Antibody Fv variants against Tctex-1

Our target is Tctex-1 from Kickxellaceae: MSAATKGSSTEKVYKHLKAAVDLAIGNGEYHHGLLPELHTNIVSYAMKKLAAMRASATKAIVTCTIVQNTGAGFHIGNATRWDESADSMVTYKFTNAALTIIVTAYLVSC

We start from this antibody Fv, with each chain numbered sequentially: VH: QVQLVQSGAEVKKPGASVKVSCKAFGYTFTDYVIHWVRQAPGQGLEWVGWIVPNLGATRYAQKFQGRVTMTRDTSISTAYMELSRLRSDDTAVYYCARIDLAMPDYLDSWGQGTMVTVSS VL: DIQMTQSPSSVSASVGDRVTIACQASQYIIDRLNWYQQRPGKAPQLLIYAASNLYSGVPSRFSGSGSGTDFTLTINSLQPEDFATYYCQQSYTTLLTFGGGTKLEIK

Predicted complex (target, then binder):
């Protein structure tokens, strides 16, 4: 996969993560009891879009973190050991006054 | 066999409201986002907004914010668009169309359109 | 909002001619650009998605190209049924926008 082709693919993934949040978020208010549904919808929408664009030999992992913006703070991180020329990670962060959502897609060649 | 069937033409006076329906046939209603697009006579296509049927989540073009409400009834596979405080420049054909949640983002099926005429 | 500029606004052509329609986005949209055909009195119909992919059932005389901000719809060997209005539409965001349209008229 050329650098130009990978860059274009990564931009499409980012767009799909952003759209998944946009389609699911509603008015963007924080409702603790509704978080499991919101989380499930974001991951489902993202995975559907990624499935439509993936090559058959690629696997996808989508993670979604939703945090109420209370001022308490949080930290999230990751580590990978993979093929930099074939594998990629894309993150989209949404934030408003009420909450922060971090969606990450890992696309891994097998 | 996929079909979106819209309610009939409406004639309204300025200041009134109109509610247009869009009933889906031949597919799983909740798998698609329903978009509303209008076209004034002799003019181009203008996006109004969308609704996600399983959640009821909506987004509206800024121009319509505060005047448009989109709803749906999943038990009868029907989407609705209501436009209030009508004025003469709201005269247009209003289309519903769908985008697959799982596929490339394009409007693959359109309703037949509903003419809304706003006149004194 | 992403603004879509179509040119020309109208074109006169004869059956058998080759016609090219341009569409420009106000920002980079990758290949997230669709083309629709609208015949008089009818709803629009999808022709091309993701800049260059022919939708099912669309004749091969239609083709699309471009990426980034500049896109082109080409119709080779015009047929009588191709006299219609053509719209580009970006799908880079969920807030869709359309070009102003290009009316293709018989000369």
């Amino acid at each position: 996969m050329s650098a130009a082709t990978k860059g274009s693919s990564t931009e499409k993934v980012y767009k799909h993560l952003k759209a998944a949040v946009d389609l699911a978020i509603g008015n963007g208010e924080y409702h603790h009891g509704l978080l499991p549904e919101l989380h499930t919808n974001i991951v489902s929408y993202a995975m559907k879009k990624l499935a439509a664009m993936r090559a058959s030999a690629t696997k996808a992992i989508v993670t979604c973190t939703i945090v109420q913006n209370t001022g308490a703070g949080f930290h999230i991180g990751n580590a990978t050991r993979w093929d930099e020329s074939a594998d990629s990670m894309v993150t989209y962060k949404f934030t408003n006054a009420a909450l922060t959502i971090i969606v990450t897609a890992y696309l891994v060649s097998c | 066999q996929v079909q979106l069937v819209q309610s009939g033409a409406e004639v309204k006076k300025p200041g009134a409201s109109v509610k247009v329906s869009c009933k889906a046939f031949g597919y799983t209603f909740t798998d698609y986002v329903i978009h509303w697009v209008r076209q004034a006579p002799g003019q181009g296509l203008e996006w109004v907004g969308w609704i996600v049927p399983n959640l009821g989540a909506t987004r509206y073009a800024q121009k319509f914010q505060g005047r448009v409400t989109m709803t749906r009834d999943t038990s009868i596979s029907t989407a609705y668009m209501e436009l209030s405080r009508l004025r003469s420049d709201d005269t247009a054909v209003y289309y519903c169309a769908r985008i697959d949640l799982a596929m490339p983002d394009y409007l693959d099926s359109w309703g037949q359109g509903t003419m809304v005429t706003v006149s004194s | 909002d992403i603004q879509m500029t179509q040119s020309p606004s109208s074109v006169s052509a004869s059956v058998g001619d080759r016609v090219t329609i341009a569409c420009q986005a106000s920002q980079y949209i990758i290949d997230r650009l669709n083309w629709y055909q609208q015949r008089p009195g009818k709803a629009p119909q999808l022709l091309i998605y993701a800049a260059s992919n022919l939708y099912s059932g669309v004749p091969s005389r239609f083709s699309g190209s471009g990426s980034g901000t500049d896109f082109t719809l080409t119709i080779n060997s015009l047929q009588p049924e191709d006299f219609a209005t053509y719209y580009c539409q970006q799908s880079y965001t969920t807030l869709l926008t359309f070009g102003g349209g290009t009316k293709l008229e018989i000369k």

All structures and binding outcomes here are computed predictions, and none has been tested by experiment.

Introduced together into this binder, heavy-chain L55N and A102E are a large predicted setback for binding. L55, in CDR-H2, rests against the target's A24 and N41, while A102, in CDR-H3, leans on its K48. The variant cannot be placed reliably on the target, so we have no new contacts to inspect and cannot divide the blame.

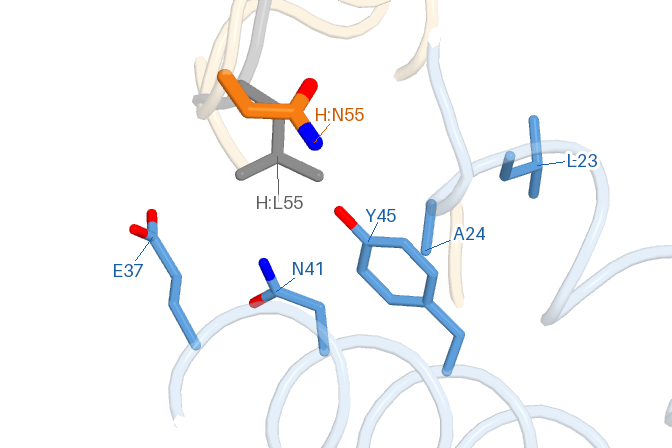
Heavy-chain L55N is overlaid on the earlier pose, with the old side chain gray, the new one orange, and target L23, A24, E37, N41 and Y45 blue. Each close-up shows one of several predicted models, with close polar atoms joined by dashes; the text follows the consensus of the predictions, so the two can differ.

Benchmarked against the running best, still our starting design, heavy-chain L55N alone ranks far lower for predicted binding. Again no dependable pose emerges. In this setting, asparagine apparently cannot make up for the leucine's packing against target A24 and N41.

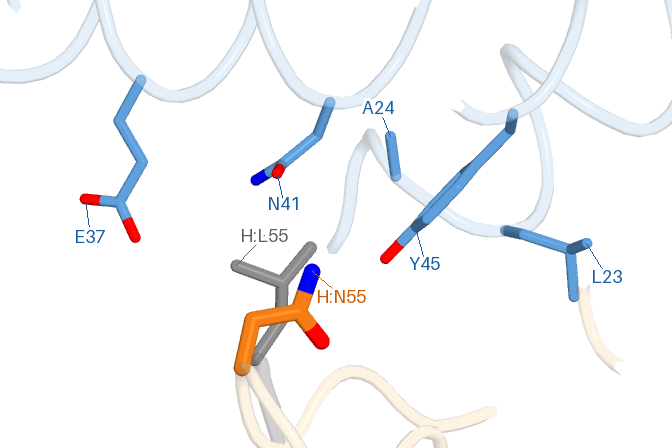
Heavy-chain L55N is laid onto the earlier pose beside target L23, A24, E37, N41 and Y45.

For heavy-chain N54Q, one position along, the predicted outcome is a gain of affinity. Asparagine hydrogen-bonds to target Y45, and glutamine, one methylene longer, reaches N41 as well. Nearby, heavy-chain T58 gains a backbone hydrogen bond with target N27, heavy-chain R59 trades its bond to G26 for packing on G26 and N27, and L55 loses touch with target A24. The benefit may lie in this wider adjustment of CDR-H2. We carry N54Q forward.

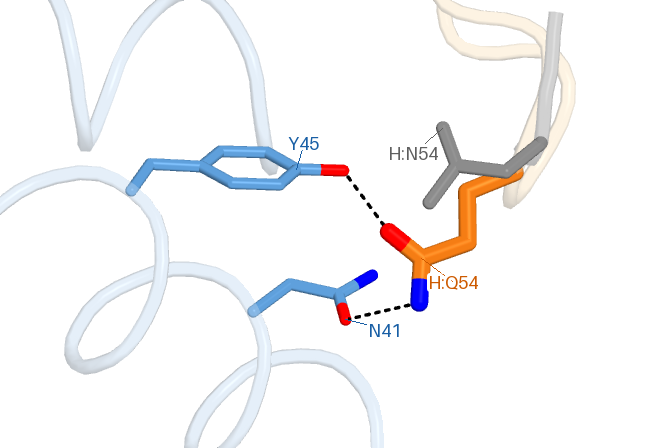
Heavy-chain N54Q is shown with target N41 and Y45.

With Q54 in place, one would expect the heavy-chain L55N variant to bind far more weakly than the running best. The leucine now lies against target E37 and N41, and replacing it leaves no trustworthy complex. We keep the leucine.

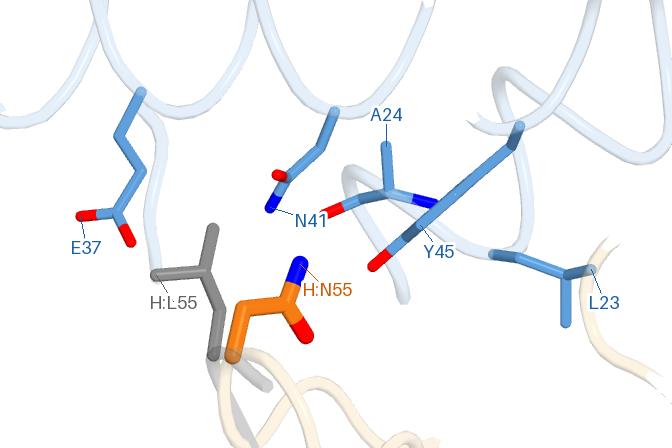
Heavy-chain L55N is superimposed on the earlier pose near target L23, A24, E37, N41 and Y45.

Introducing light-chain Y92L into CDR-L3 sharply decreases predicted affinity. Both side chains only graze target K15, so the local contacts do not explain the drop. Farther away, heavy-chain L55 loses target E37, T58 loses its backbone pairing with target N27, and R59 swaps a salt bridge to target D22 for a hydrogen bond to its backbone. The tyrosine stays.

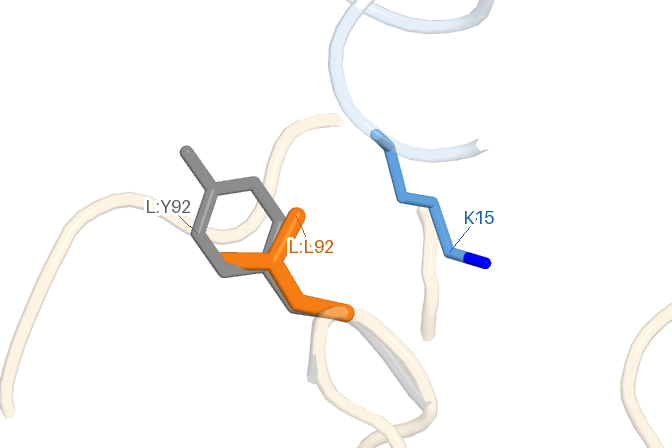
Light-chain Y92L is shown with target K15.

Our model suggests that heavy-chain A102Q greatly hinders recognition of the target. Alanine tucks against target K48, whereas the glutamine variant finds no convincing placement, leaving the cause unclear. We set it aside.

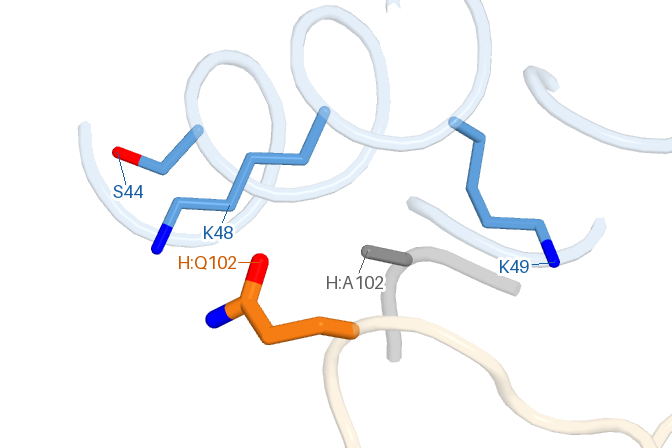
Heavy-chain A102Q appears beside target S44, K48 and K49.

Introduced as a pair, heavy-chain D105T and light-chain L95P are a major setback for modelled binding, with no reliable pose. D105 in CDR-H3 forms salt bridges to target K15 and K49, while L95 in CDR-L3 has no consistent target contact. Losing the negative charge is a plausible cause, but proline could also distort its loop. We keep neither mutation.

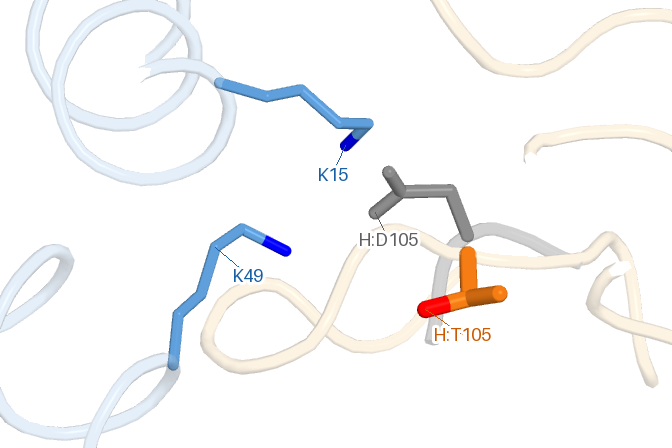
Heavy-chain D105T is overlaid on the earlier pose with target K15 and K49.

Set against the running best, the light-chain R32D variant ranks higher for predicted binding. The arginine in CDR-L1 holds a positive charge close to target K12 and K15, themselves positive. Aspartate forms salt bridges to both and preserves the packing on K15, so turning repulsion into attraction probably explains the gain. Meanwhile, the backbones of heavy-chain D100 and M103 gain hydrogen bonds to target K49, and Q54 loses its bond to target Y45. R32D joins the running best.

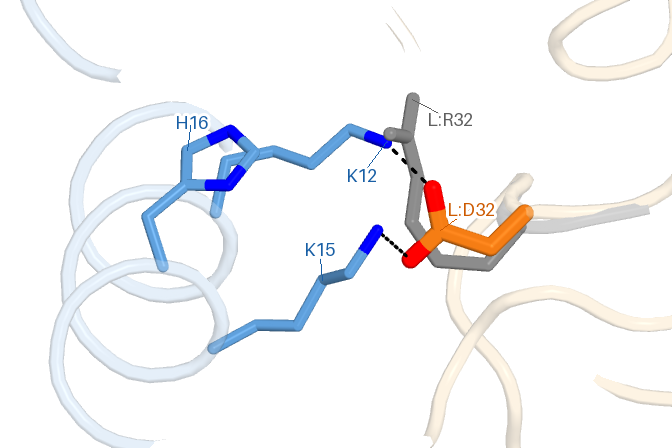
Light-chain R32D is shown with target K12, K15 and H16.

For heavy-chain L55N together with heavy-chain M103G, the predicted outcome is a gain of affinity. Where leucine rests on target N41, asparagine hydrogen-bonds to Y45 and the backbone of L23. In CDR-H3, glycine retains methionine's backbone bond to target K49, though neighbouring L101 loses its own. Heavy-chain Q54 switches from target N41 to Y45.

Why does L55N fare differently here? Glycine's flexibility may help, or light-chain D32 may steady the complex enough for asparagine to find partners. This step isolates neither mutation, and we carry both forward.

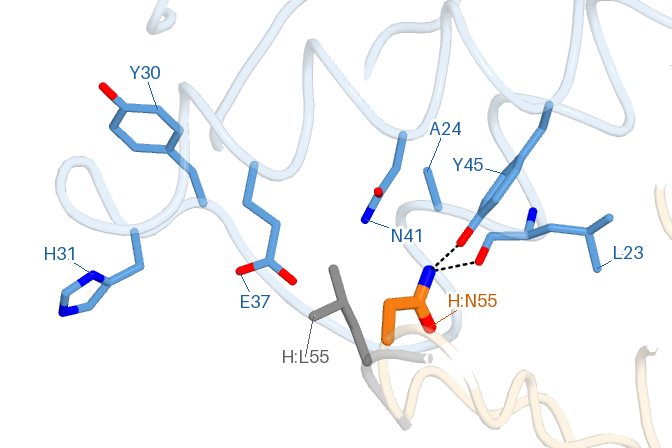
Heavy-chain L55N appears among target L23, A24, Y30, H31, E37, N41 and Y45.

One would expect the heavy-chain P104E variant to bind about as tightly as the running best. Proline and glutamate alike only brush target K49, and the added charge in CDR-H3 makes no salt bridge. We retain proline.

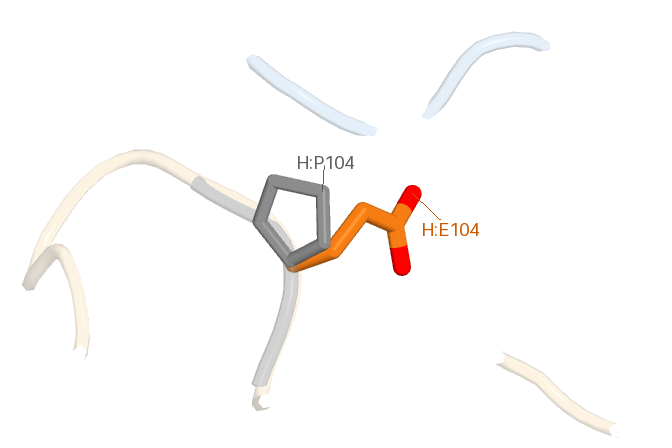
Heavy-chain P104E is shown with no target residue close enough to draw.

Introducing heavy-chain D100Y leaves predicted affinity essentially unchanged. Either residue bonds to target K49 through its backbone, which may be why the side chain matters little. Heavy-chain L101 regains its backbone bond to that lysine, but the running best stands.

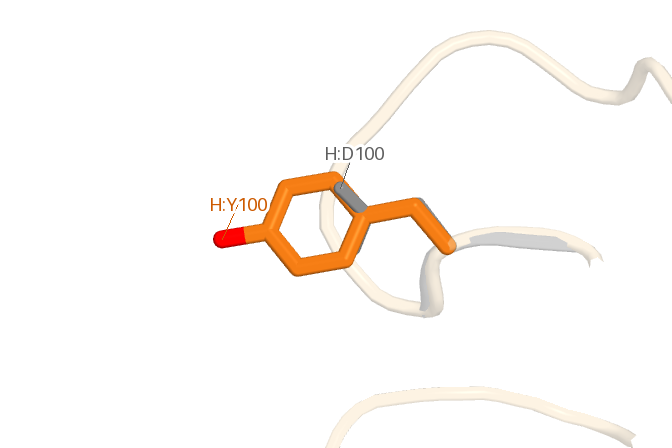
Heavy-chain D100Y appears without target residues, as none lies near enough.

Our model suggests that heavy-chain Q54D with light-chain S91E has little effect on recognition. Aspartate preserves glutamine's hydrogen bond to target Y45. In CDR-L3, glutamate keeps serine's backbone bond to target K15 and adds a salt bridge, and heavy-chain L101 again bonds to target K49. The mutations could each be neutral or could offset one another, and neither is kept.

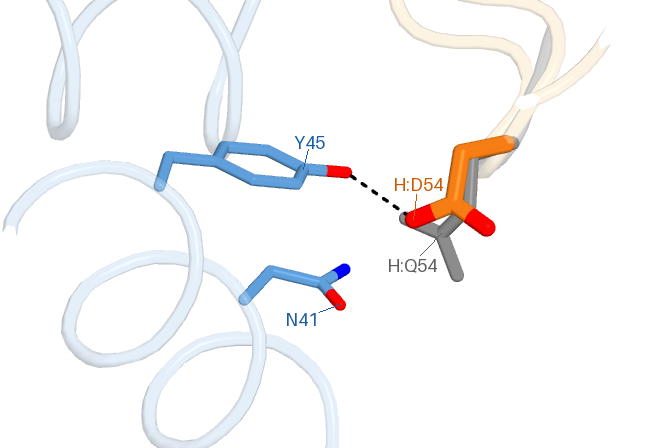
Heavy-chain Q54D is shown with target N41 and Y45.

Introduced into this binder, light-chain Y92W is a neutral change for predicted binding. The larger ring settles against target K15, which tyrosine hardly reaches, but light-chain Y28 loses its hydrogen bond and packing with target E11. These effects may cancel, and we stay with tyrosine.

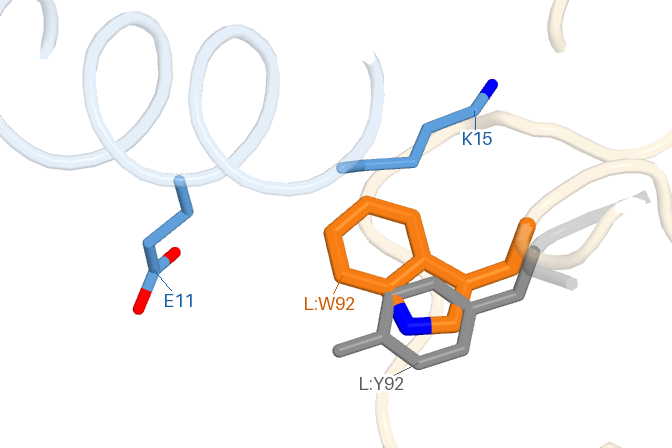
Light-chain Y92W appears beside target E11 and K15.

Benchmarked against the running best, light-chain D32E ranks about equally for computed binding. Glutamate keeps the salt bridges to target K12 and K15 and adds packing on K12, while heavy-chain R59 slips off target N27. Charge seems to matter more than length here. Aspartate stays.

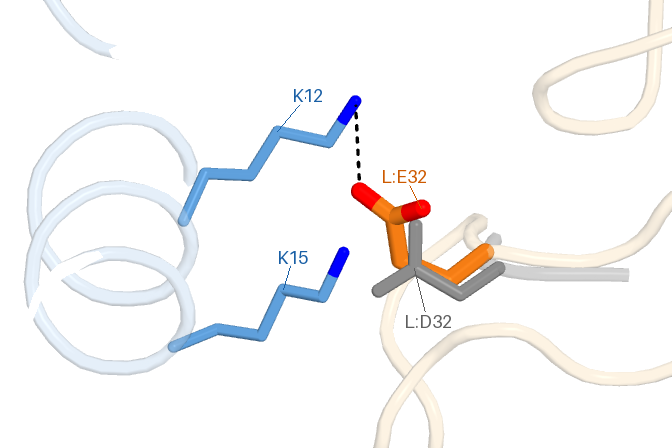
Light-chain D32E is shown with target K12 and K15.

For heavy-chain A102D, the prediction is no real change in affinity. Aspartate lies against target K48 as alanine does, without a salt bridge, while CDR-H2 loses some contacts around target G26 and N27 and gains a hydrogen bond to G26. Glutamine's poor showing in an earlier background is therefore no general rule against polar residues here. We keep alanine.

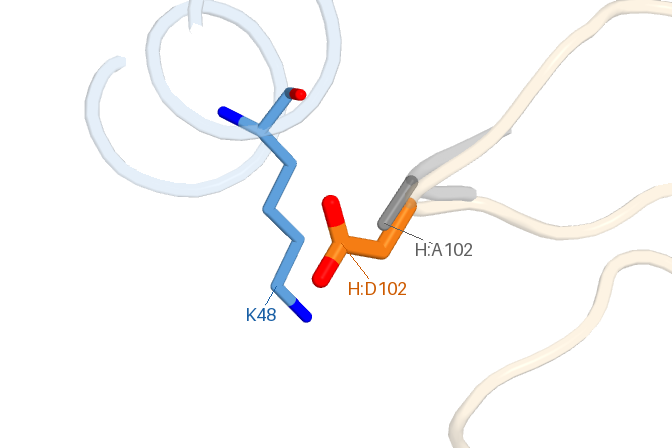
Heavy-chain A102D appears beside target K48.

One would expect the variant with heavy-chain V52W and A57S to bind more weakly than the running best. Tryptophan extends valine's packing on target L23 to N41, and serine hydrogen-bonds to the L23 backbone, where alanine only skims the surface. Other contacts appear too, including a salt bridge from heavy-chain D31 to target K48. Yet heavy-chain Q54 and N55 both lose their bonds to target Y45, and W50 leaves target G26. Those losses may outweigh the gains, though we cannot assign them to either mutation. Both are dropped.

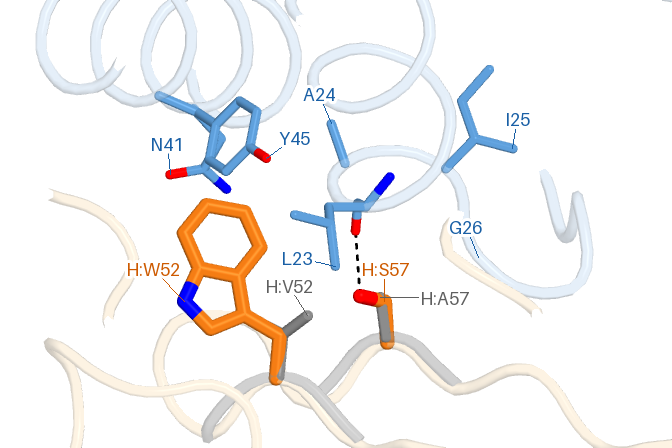
Heavy-chain V52W and A57S are shown with target L23, A24, I25, G26, N41 and Y45.

Introducing light-chain Y92F leaves modelled affinity about the same. Either ring makes only glancing contact with target K15, suggesting that the hydroxyl is dispensable, although CDR-H2 loses some contacts with target G26 and N27. The running best is unchanged.

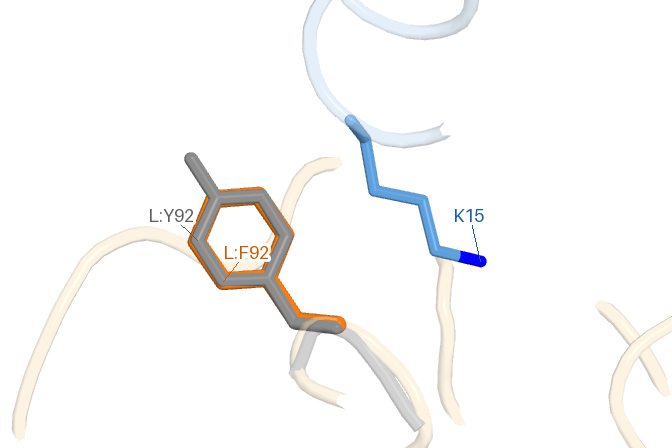
Light-chain Y92F is shown with target K15.

The best design overall carries heavy-chain N54Q, L55N and M103G with light-chain R32D. Its interface is confidently modelled, and its predicted binding ranks far above that of the start.

Here is its sequence: VH: QVQLVQSGAEVKKPGASVKVSCKAFGYTFTDYVIHWVRQAPGQGLEWVGWIVPQNGATRYAQKFQGRVTMTRDTSISTAYMELSRLRSDDTAVYYCARIDLAGPDYLDSWGQGTMVTVSS VL: DIQMTQSPSSVSASVGDRVTIACQASQYIIDDLNWYQQRPGKAPQLLIYAASNLYSGVPSRFSGSGSGTDFTLTINSLQPEDFATYYCQQSYTTLLTFGGGTKLEIK

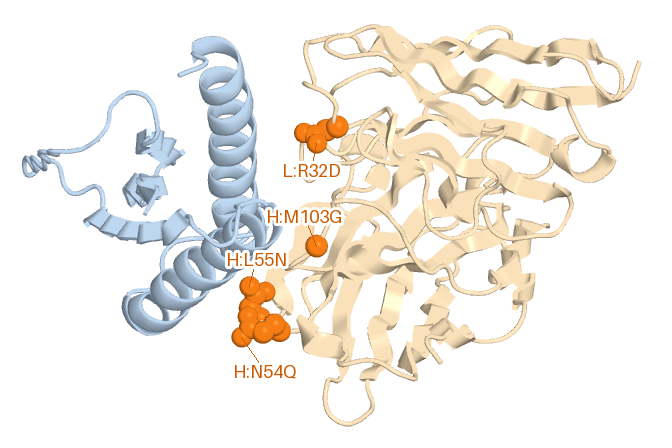
The whole final complex shows the target in pale blue and the binder in pale orange, with side chains that differ from the start as orange spheres.

So what does this target want? The predictions favor acidic side chains that reach its lysines: light-chain D31 at K12, aspartate or glutamate at light-chain 32 between K12 and K15, and heavy-chain D105 between K15 and K49. CDR-H3 also holds target K49 through its backbone at positions 100 and 103. Extra acids nearby bring no evident benefit.

Around target L23, the favored design packs heavy-chain V33, W50 and V52 and light-chain T94. At target Y45, it offers hydrophobic heavy-chain L101 and the hydrogen-bonding amides of Q54 and N55, with N55 favored only in the company of heavy-chain G103 and light-chain D32. Light-chain 92 appears to prefer an aromatic ring, though leucine is tested in a different background from tryptophan and phenylalanine.

The predictions argue against positive charge at light-chain 32, leucine at light-chain 92 and glutamine at heavy-chain 102. They also disfavor pairing heavy-chain D105T with light-chain L95P, or heavy-chain V52W with A57S. Each preference holds for the surrounding sequence in which it is modelled.